# Substitutions in a minibinder against a GNAT family N-acetyltransferase

The binder covers a surface of a GNAT family N-acetyltransferase where helices, loops and strands meet, with aromatic and aliphatic side chains bordered by charged ones. The starting design has 78 residues and reaches this surface with all three of its helices. All structures and binding outcomes here are computed predictions, not experimental measurements.

Target sequence: MEWIFKSFDELTNEELYAVLKLRFEVFVIEQECLEIDPDDKDQKCMHLILEDDGKIIGCARILPPNLSYDEPSIGRIVLDKTYRGKGLGREIVQKCIDFIHNIMKIQKIRISGQAYLLDFYKSFGFVVTKGPYFEDKIPHYQMLLS

Starting binder: QDDEDDELFDFFTSDGLAAASPEDRAEFFELQQSNYEEFLRMLKEGGPSDEEAYQEVVAEWLKRASPRFRAFMRRVEQ

Structure prediction before any mutation:
């Protein structure tokens, strides 16, 4: 497996298409969210891509400071369903945290996470700072890693 | 412990529900609706007067809601 960080401008057309397709399948279908998933923030983000045998099977985005929050953030985390149960979701989050800490040299990370995943995020050291607030009847917490 | 948290995370961040039957997808959304309505009822009945009391209602609700999603996920994964 290969872990790749690219800015938006470094993504090939094929990479961007695959990322958006994965996100569409998860966010639109699972959550029945009527909002457009591409939100004009992707152009300013670093993108984490997980490849297996040349196929993109996972992704996430790292938002810089002052885009959604004063702190950098992580979002749009998706994984191919045939790769579930291998701890890859945890590795995606850890790789994003490591990038923010070691490459961007920023300690604090702010996220909005589903309340059902609270224990998962707490295991990294995230703590609740706000919420819950409901998006399409799905409860979310704002959380901070310091 | 972390294995079940990891499985729940992978389920919600993958396209697994997209491949589920229409019946299983309908059940998922009914479960979300039911959990939301329970939360609203607990807020009304608890009448929290401050942030600490509010977070206690949230914690109690989440103790019930999370196992319900975990049980659903295990069944759909079969």
């Amino acid at each position: 497996m290969e872990w790749i960080f690219k800015s938006f401008d470094e993504l090939t057309n094929e990479e961007l298409y695959a990322v958006l397709k994965l996100r569409f399948e998860v966010f639109v279908i699972e959550q029945e969210c009527l909002e457009i998933d591409p939100d004009d923030k992707d152009q300013k983000c670093m993108h984490l891509i997980l490849e297996d045998d040349g196929k993109i099977i996972g992704c996430a985005r790292i938002l810089p400071p002052n885009l959604s929050y004063d702190e950098p953030s992580i979002g749009r985390i998706v994984l191919d369903k045939t790769y579930r149960g291998k701890g890859l979701g945890r590795e995606i989050v850890q790789k994003c945290i490591d990038f923010i800490h070691n490459i961007m040299k920023i300690q604090k990370i702010r996220i909005s996470g589903q309340a059902y995943l609270l224990d998962f995020y707490k295991s990294f050291g995230f703590v609740v700072t706000k919420g819950p607030y409901f998006e399409d009847k799905i409860p979310h917490y704002q959380m901070l890693l310091s | 412990q972390d294995d079940e948290d990891d499985e729940l995370f992978d389920f919600f961040t993958s396209d697994g529900l997209a491949a589920a039957s229409p019946e299983d997808r309908a059940e998922f959304f009914e479960l979300q609706q039911s959990n939301y309505e329970e939360f609203l009822r607990m807020l009304k009945e608890g009448g929290p007067s401050d942030e600490e009391a509010y977070q206690e209602v949230v914690a109690e609700w989440l103790k019930r809601a999370s196992p319900r999603f975990r049980a659903f996920m295990r069944r759909v994964e079969q």

Each mutant is compared with the reference, the best design up to that point. Target residues are marked as such, and all others belong to the binder.

## D5->R, D6->Y, F29->H

With D5->R, D6->Y and F29->H, the mutant ranks lower than the starting design. In helix 1, D5 lies against target F120 near the like-charged target D119, and D6 forms a salt bridge with target R90. F29 in helix 2 meets target E32. The mutant cannot be placed reliably, so losing the salt bridge is only one possible cause.

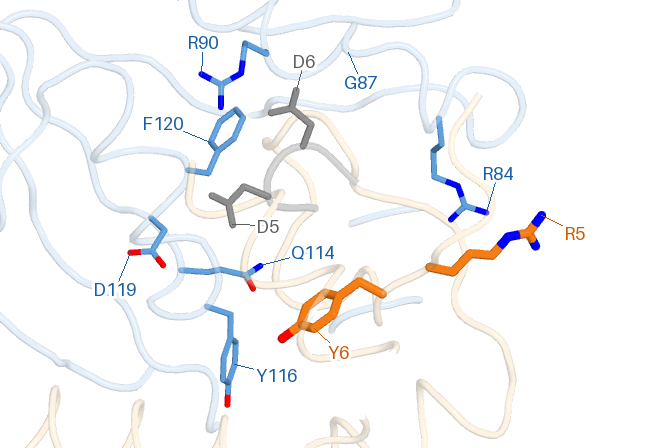
D5->R and D6->Y, overlaid on the earlier pose near target R90, D119 and F120, with old side chains gray, new ones orange and target residues blue. In every panel, a dashed line is a polar contact in that particular model; the description keeps to bonds found in a majority of the models.

## D5->M

D5->M alone also ranks lower. Methionine removes the apparent repulsion with target D119 and might suit target F120, yet the binding mode becomes uncertain. The contacts do not explain this, though aspartate may help stabilize the start of the helix.

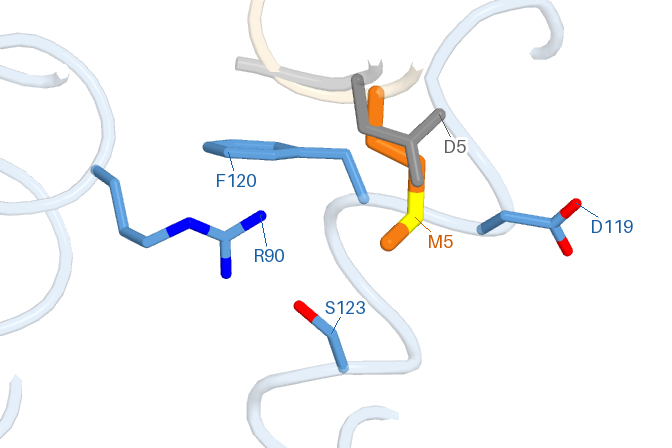
D5->M beside target R90, D119 and F120.

## Y36->K, F69->M

Pairing Y36->K with F69->M ranks far lower. In the reference, Y36 in helix 2 rests against target F134 and K137, and F69 in helix 3 against target Y116. The mutant has no dependable placement. Losing aromatic packing in both helices may be responsible, but the effects cannot be separated here.

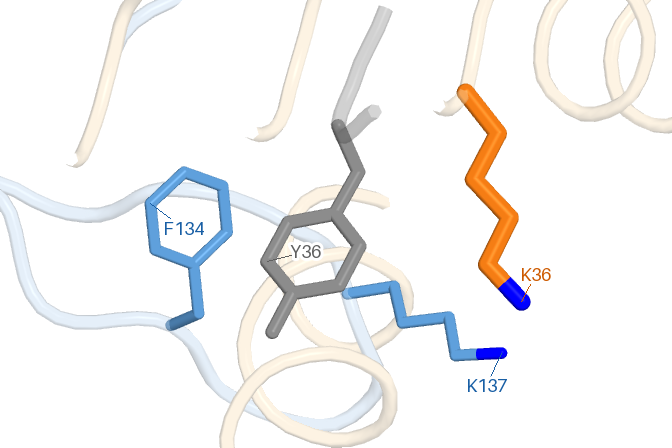
Y36->K, overlaid on the earlier pose, with target F134 and K137.

## D6->P, L8->F, F29->A

The mutant carrying D6->P, L8->F and F29->A ranks lower. Its own contacts are uncertain, and each substitution could contribute. Proline cannot keep the salt bridge to target R90 and may distort helix 1, phenylalanine adds bulk where L8 meets target L117, and alanine removes the ring beside target E32.

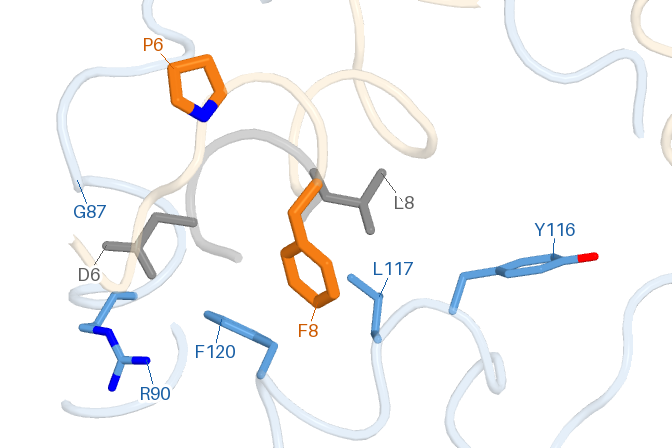
D6->P and L8->F near target R90, L117 and F120.

## Q32->L, F69->M

Together, Q32->L and F69->M rank lower. They replace a polar helix 2 side chain lying against target I138 and the ring that meets target Y116, leaving the complex poorly defined. Both mutants containing F69->M fall in rank, which suggests that the ring matters without proving it.

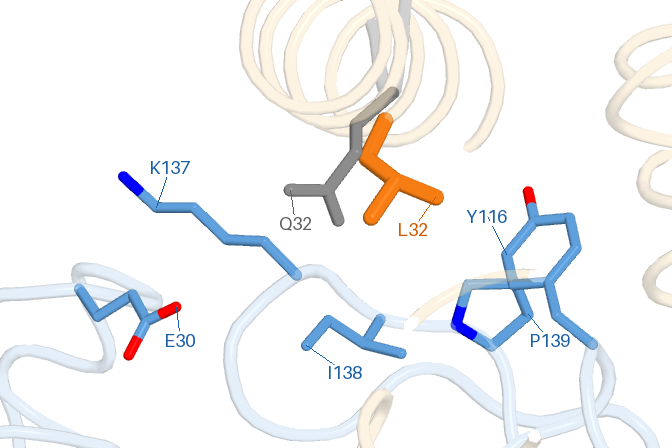
Q32->L near target K137, I138 and P139.

## D2->R, L17->V, E37->D

Combining D2->R, L17->V and E37->D ranks higher and gives a new reference. In the loop after helix 1, L17 has no consistent partner, whereas V17 contacts target I29. R2 lies against target R90, which D2 only grazes, although this brings like charges together. Position 37 in helix 2 stays off the target. F12 loses contact with target L117, and S14 with target L79. The hydrophobic contact at V17 plausibly helps, but it is not tested alone.

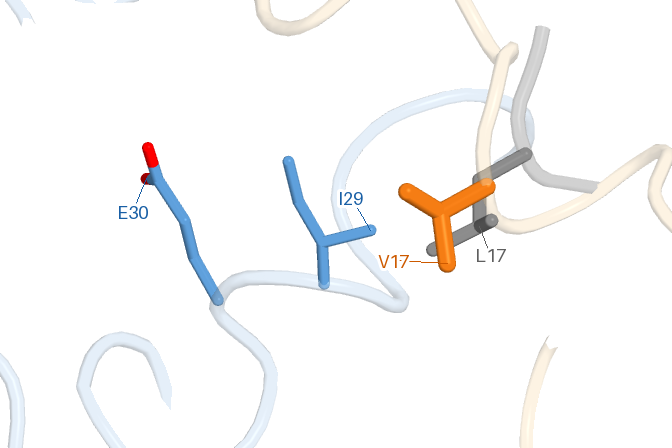
L17->V beside target I29 and E30.

## T13->H, D15->G, F29->Y

T13->H, D15->G and F29->Y move the design higher, and all are carried forward. H13 in helix 1 keeps the backbone hydrogen bond to target L79, while also contacting target I77 and bonding to its backbone. Y29 hydrogen-bonds to the backbone of target E30 and lies against target E32 instead of target I29.

In the loop, G15 gives up salt bridges to target K81 and R84. S14 shifts from target K81 to target L79, and Y36 loses target K137. The new bonds to the target's backbone may outweigh these losses.

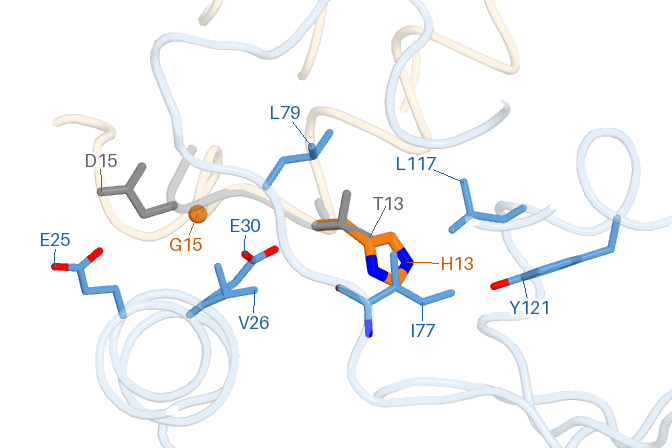
T13->H and D15->G among target E25, V26, I77 and L79.

## E30->D

E30->D leaves the rank about the same and is not kept. Neither acid at this helix 2 position makes a lasting contact with the target, which probably explains why shortening it matters little.

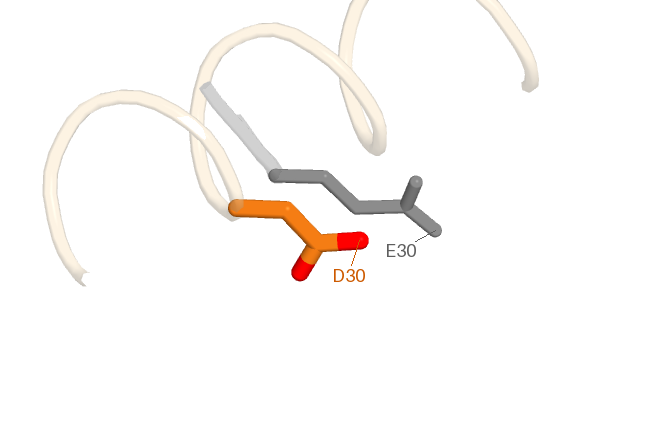
E30->D on the binder, with no target residue close enough to draw.

## S66->T

The S66->T mutant ranks higher and becomes the reference. Serine and threonine at this helix 3 position both only brush target Y116, and V58 loses its contact with target Y141. The contacts offer no explanation for the gain.

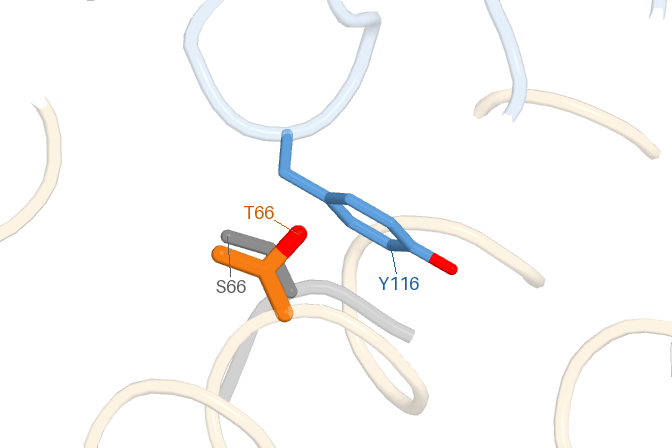
S66->T next to target Y116.

## V17->I, F39->L

A lower rank follows V17->I with F39->L, so the reference stands. I17 preserves the packing and backbone hydrogen bond that V17 now makes with target E30. F39 in helix 2 spans target P132 and F134, but leucine reaches only the latter. W61 also loses target F134, and target Y141 contacts V58 instead of L62. Reduced aromatic packing seems the likelier cause, though neither substitution is isolated.

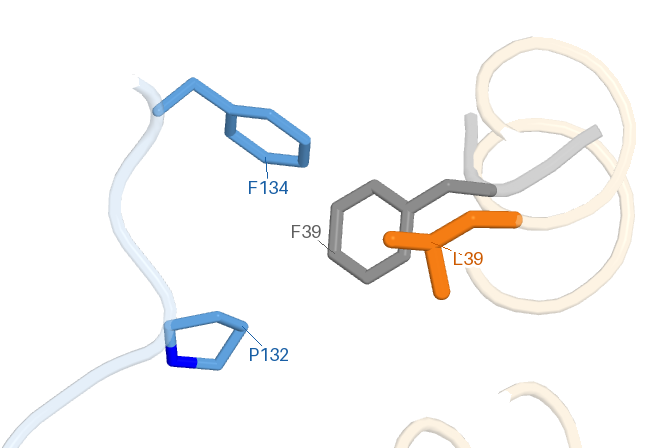
F39->L with target P132 and F134.

## G16->A, P67->G

With G16->A and P67->G, the design ranks higher and takes over as the reference. A16 retains the loop's backbone hydrogen bond to target E30 and adds contact with target R84. Position 67 in helix 3 has no regular partner before or after.

S14 trades its hydrogen bond to target R84 for a backbone bond with target K81. A19 also meets that lysine, and F12 meets target Y116, while Y54 and Q55 release target P132 and G131, respectively. A closer fit around the loop may explain the gain, although either substitution could drive it.

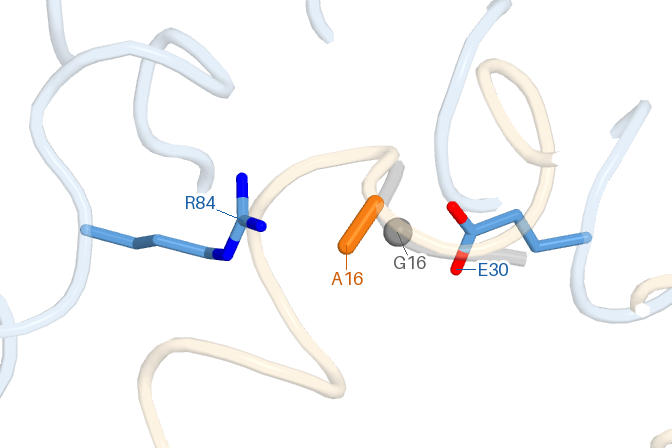
G16->A near target E30 and R84.

## Y36->K, Y54->F

Y36->K plus Y54->F ranks about level, and neither is retained. Y36 contacts target F134 and K137 in this reference. Lysine keeps the former and hydrogen-bonds to the backbone of target D136. Q33 loses its hydrogen bond to target K137 while N35 gains one to target Y116, so the changes may balance. Y54 in helix 3 only skims target P132, leaving little for phenylalanine to lose.

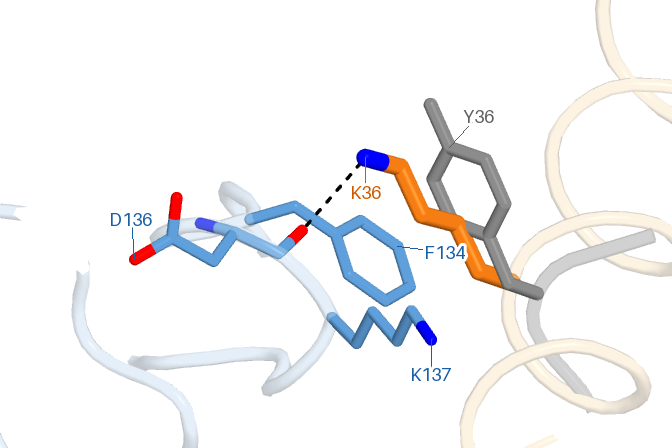
Y36->K with target F134, D136 and K137.

## F12->L, Y36->K

After F12->L and Y36->K, the rank is much the same and the reference stays. F12 in helix 1 covers target Q114, Y116 and L117, whereas leucine keeps only target L117. K36 again reaches target F134 and the backbone of target D136. A smaller hydrophobic residue appears tolerable at position 12, at least alongside K36.

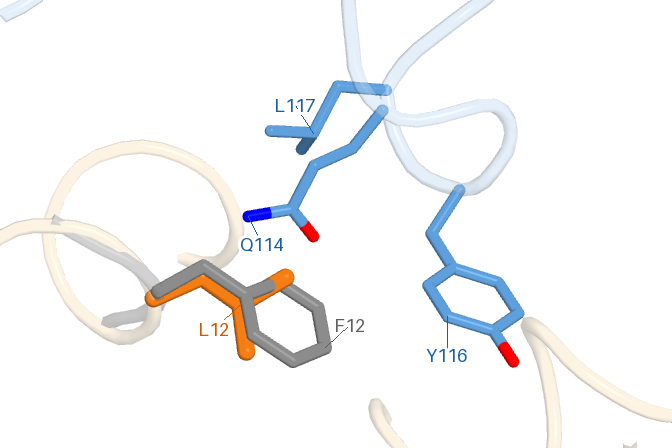
F12->L against target Q114, Y116 and L117.

## T66->V

T66->V ranks on a par with the reference and is not adopted. Replacing the hydroxyl with a methyl brings both V66 and A65 against target Y116, yet the added packing gives no clear benefit. Threonine and valine are both beta-branched, so shape may matter more here than polarity.

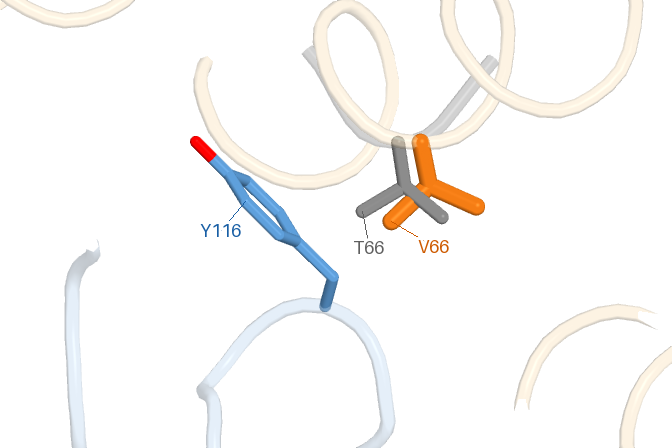
T66->V beside target Y116.

## E30->D, Y36->K

Joining E30->D to Y36->K makes no clear difference to the rank, and the reference is unchanged. D30 stays off the interface. K36 exchanges contact with target K137 for the bond to the backbone of target D136, and Q32 picks up target K137, perhaps compensating.

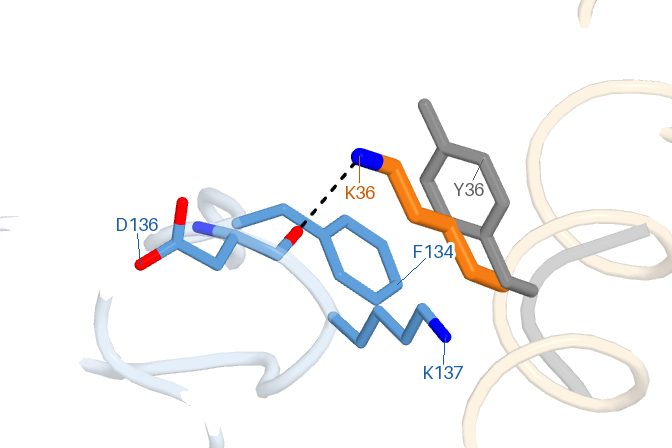
Y36->K near target F134, D136 and K137.

## Y36->K

On its own, Y36->K ranks about the same and is not carried forward. Lysine keeps contact with target F134, presumably through its long aliphatic stem, and bonds to the backbone of target D136. Q32 gains target K137, N35 bonds to target Y116, and the F12 backbone bonds to target Q31. This tolerance points toward F69->M as the cause of the large drop with Y36->K and F69->M, although that pair has a different background.

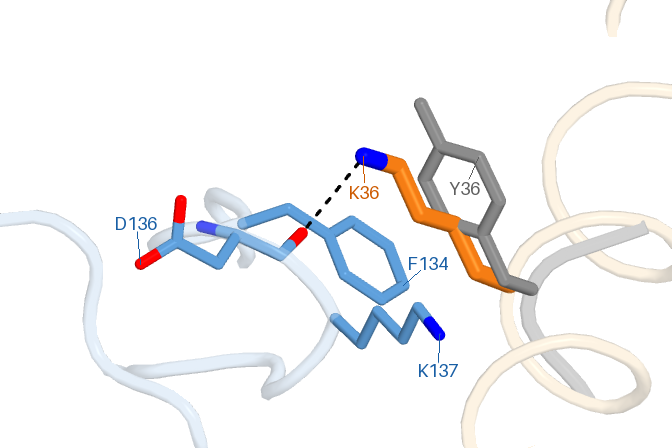
Y36->K alongside target F134, D136 and K137.

## L8->R, H13->D, A18->G

L8->R, H13->D and A18->G place the mutant far lower, and none is kept. In the reference, L8 meets target L117, H13 lies against target I77, and A18 in the loop contacts target I29 and E30. The mutant's position on the target is unresolved. Charges facing hydrophobic side chains are a likely cost, and glycine may loosen the loop, but their shares are unknown.

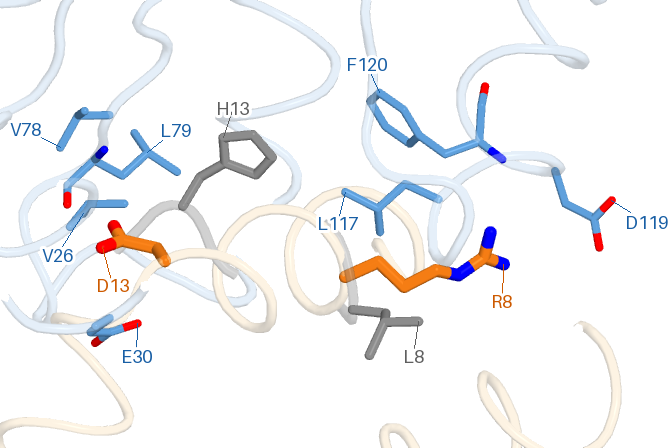
L8->R and H13->D, overlaid on the earlier pose, near target V78, L79, L117 and F120.

## The resulting design

The best design carries D2->R, T13->H, D15->G, G16->A, L17->V, F29->Y, E37->D, S66->T and P67->G. It ranks far higher than the start, and its interface is predicted with confidence.

Final binder: QRDEDDELFDFFHSGAVAAASPEDRAEFYELQQSNYDEFLRMLKEGGPSDEEAYQEVVAEWLKRATGRFRAFMRRVEQ

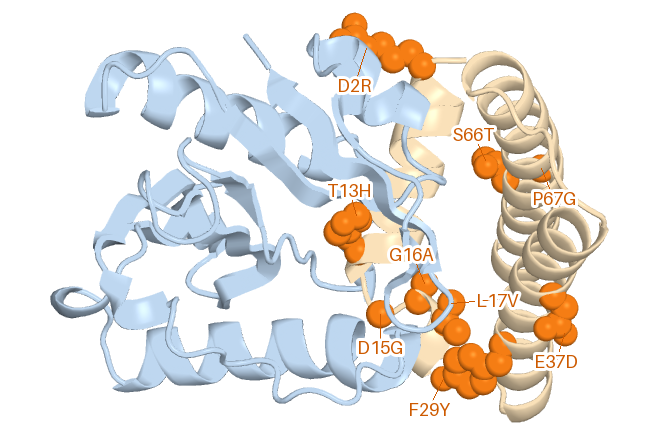
The whole final complex, with the target pale blue, the binder pale orange and side chains that differ from the start as orange spheres.

## What this target wants from a binder

The predictions favor a helix 1 that presents hydrophobic or aromatic side chains at positions 8, 9, 12 and 13 to the patch around target I77, L117 and F120. Acids flank it, with D6 pairing with target R90 and D10 bonding to the backbone of target G85 and G89. F9 and D10 are never varied, so their importance is inferred from contacts alone.

In the favored loop, small residues at positions 15 to 18 offer backbone hydrogen bonds to target E30, and Y29 bonds to the target's backbone nearby. Rings at positions 39, 61 and 69 cover target P132, F134, P139 and Y116. Position 36 accepts tyrosine or lysine in the improved design, and position 66 does better with threonine than serine, with valine about equal to threonine.

The predictions disfavor methionine at position 5. On the weaker evidence of combined substitutions, they also argue against replacing D6, putting charges at positions 8 and 13, and removing the rings at positions 39 and 69.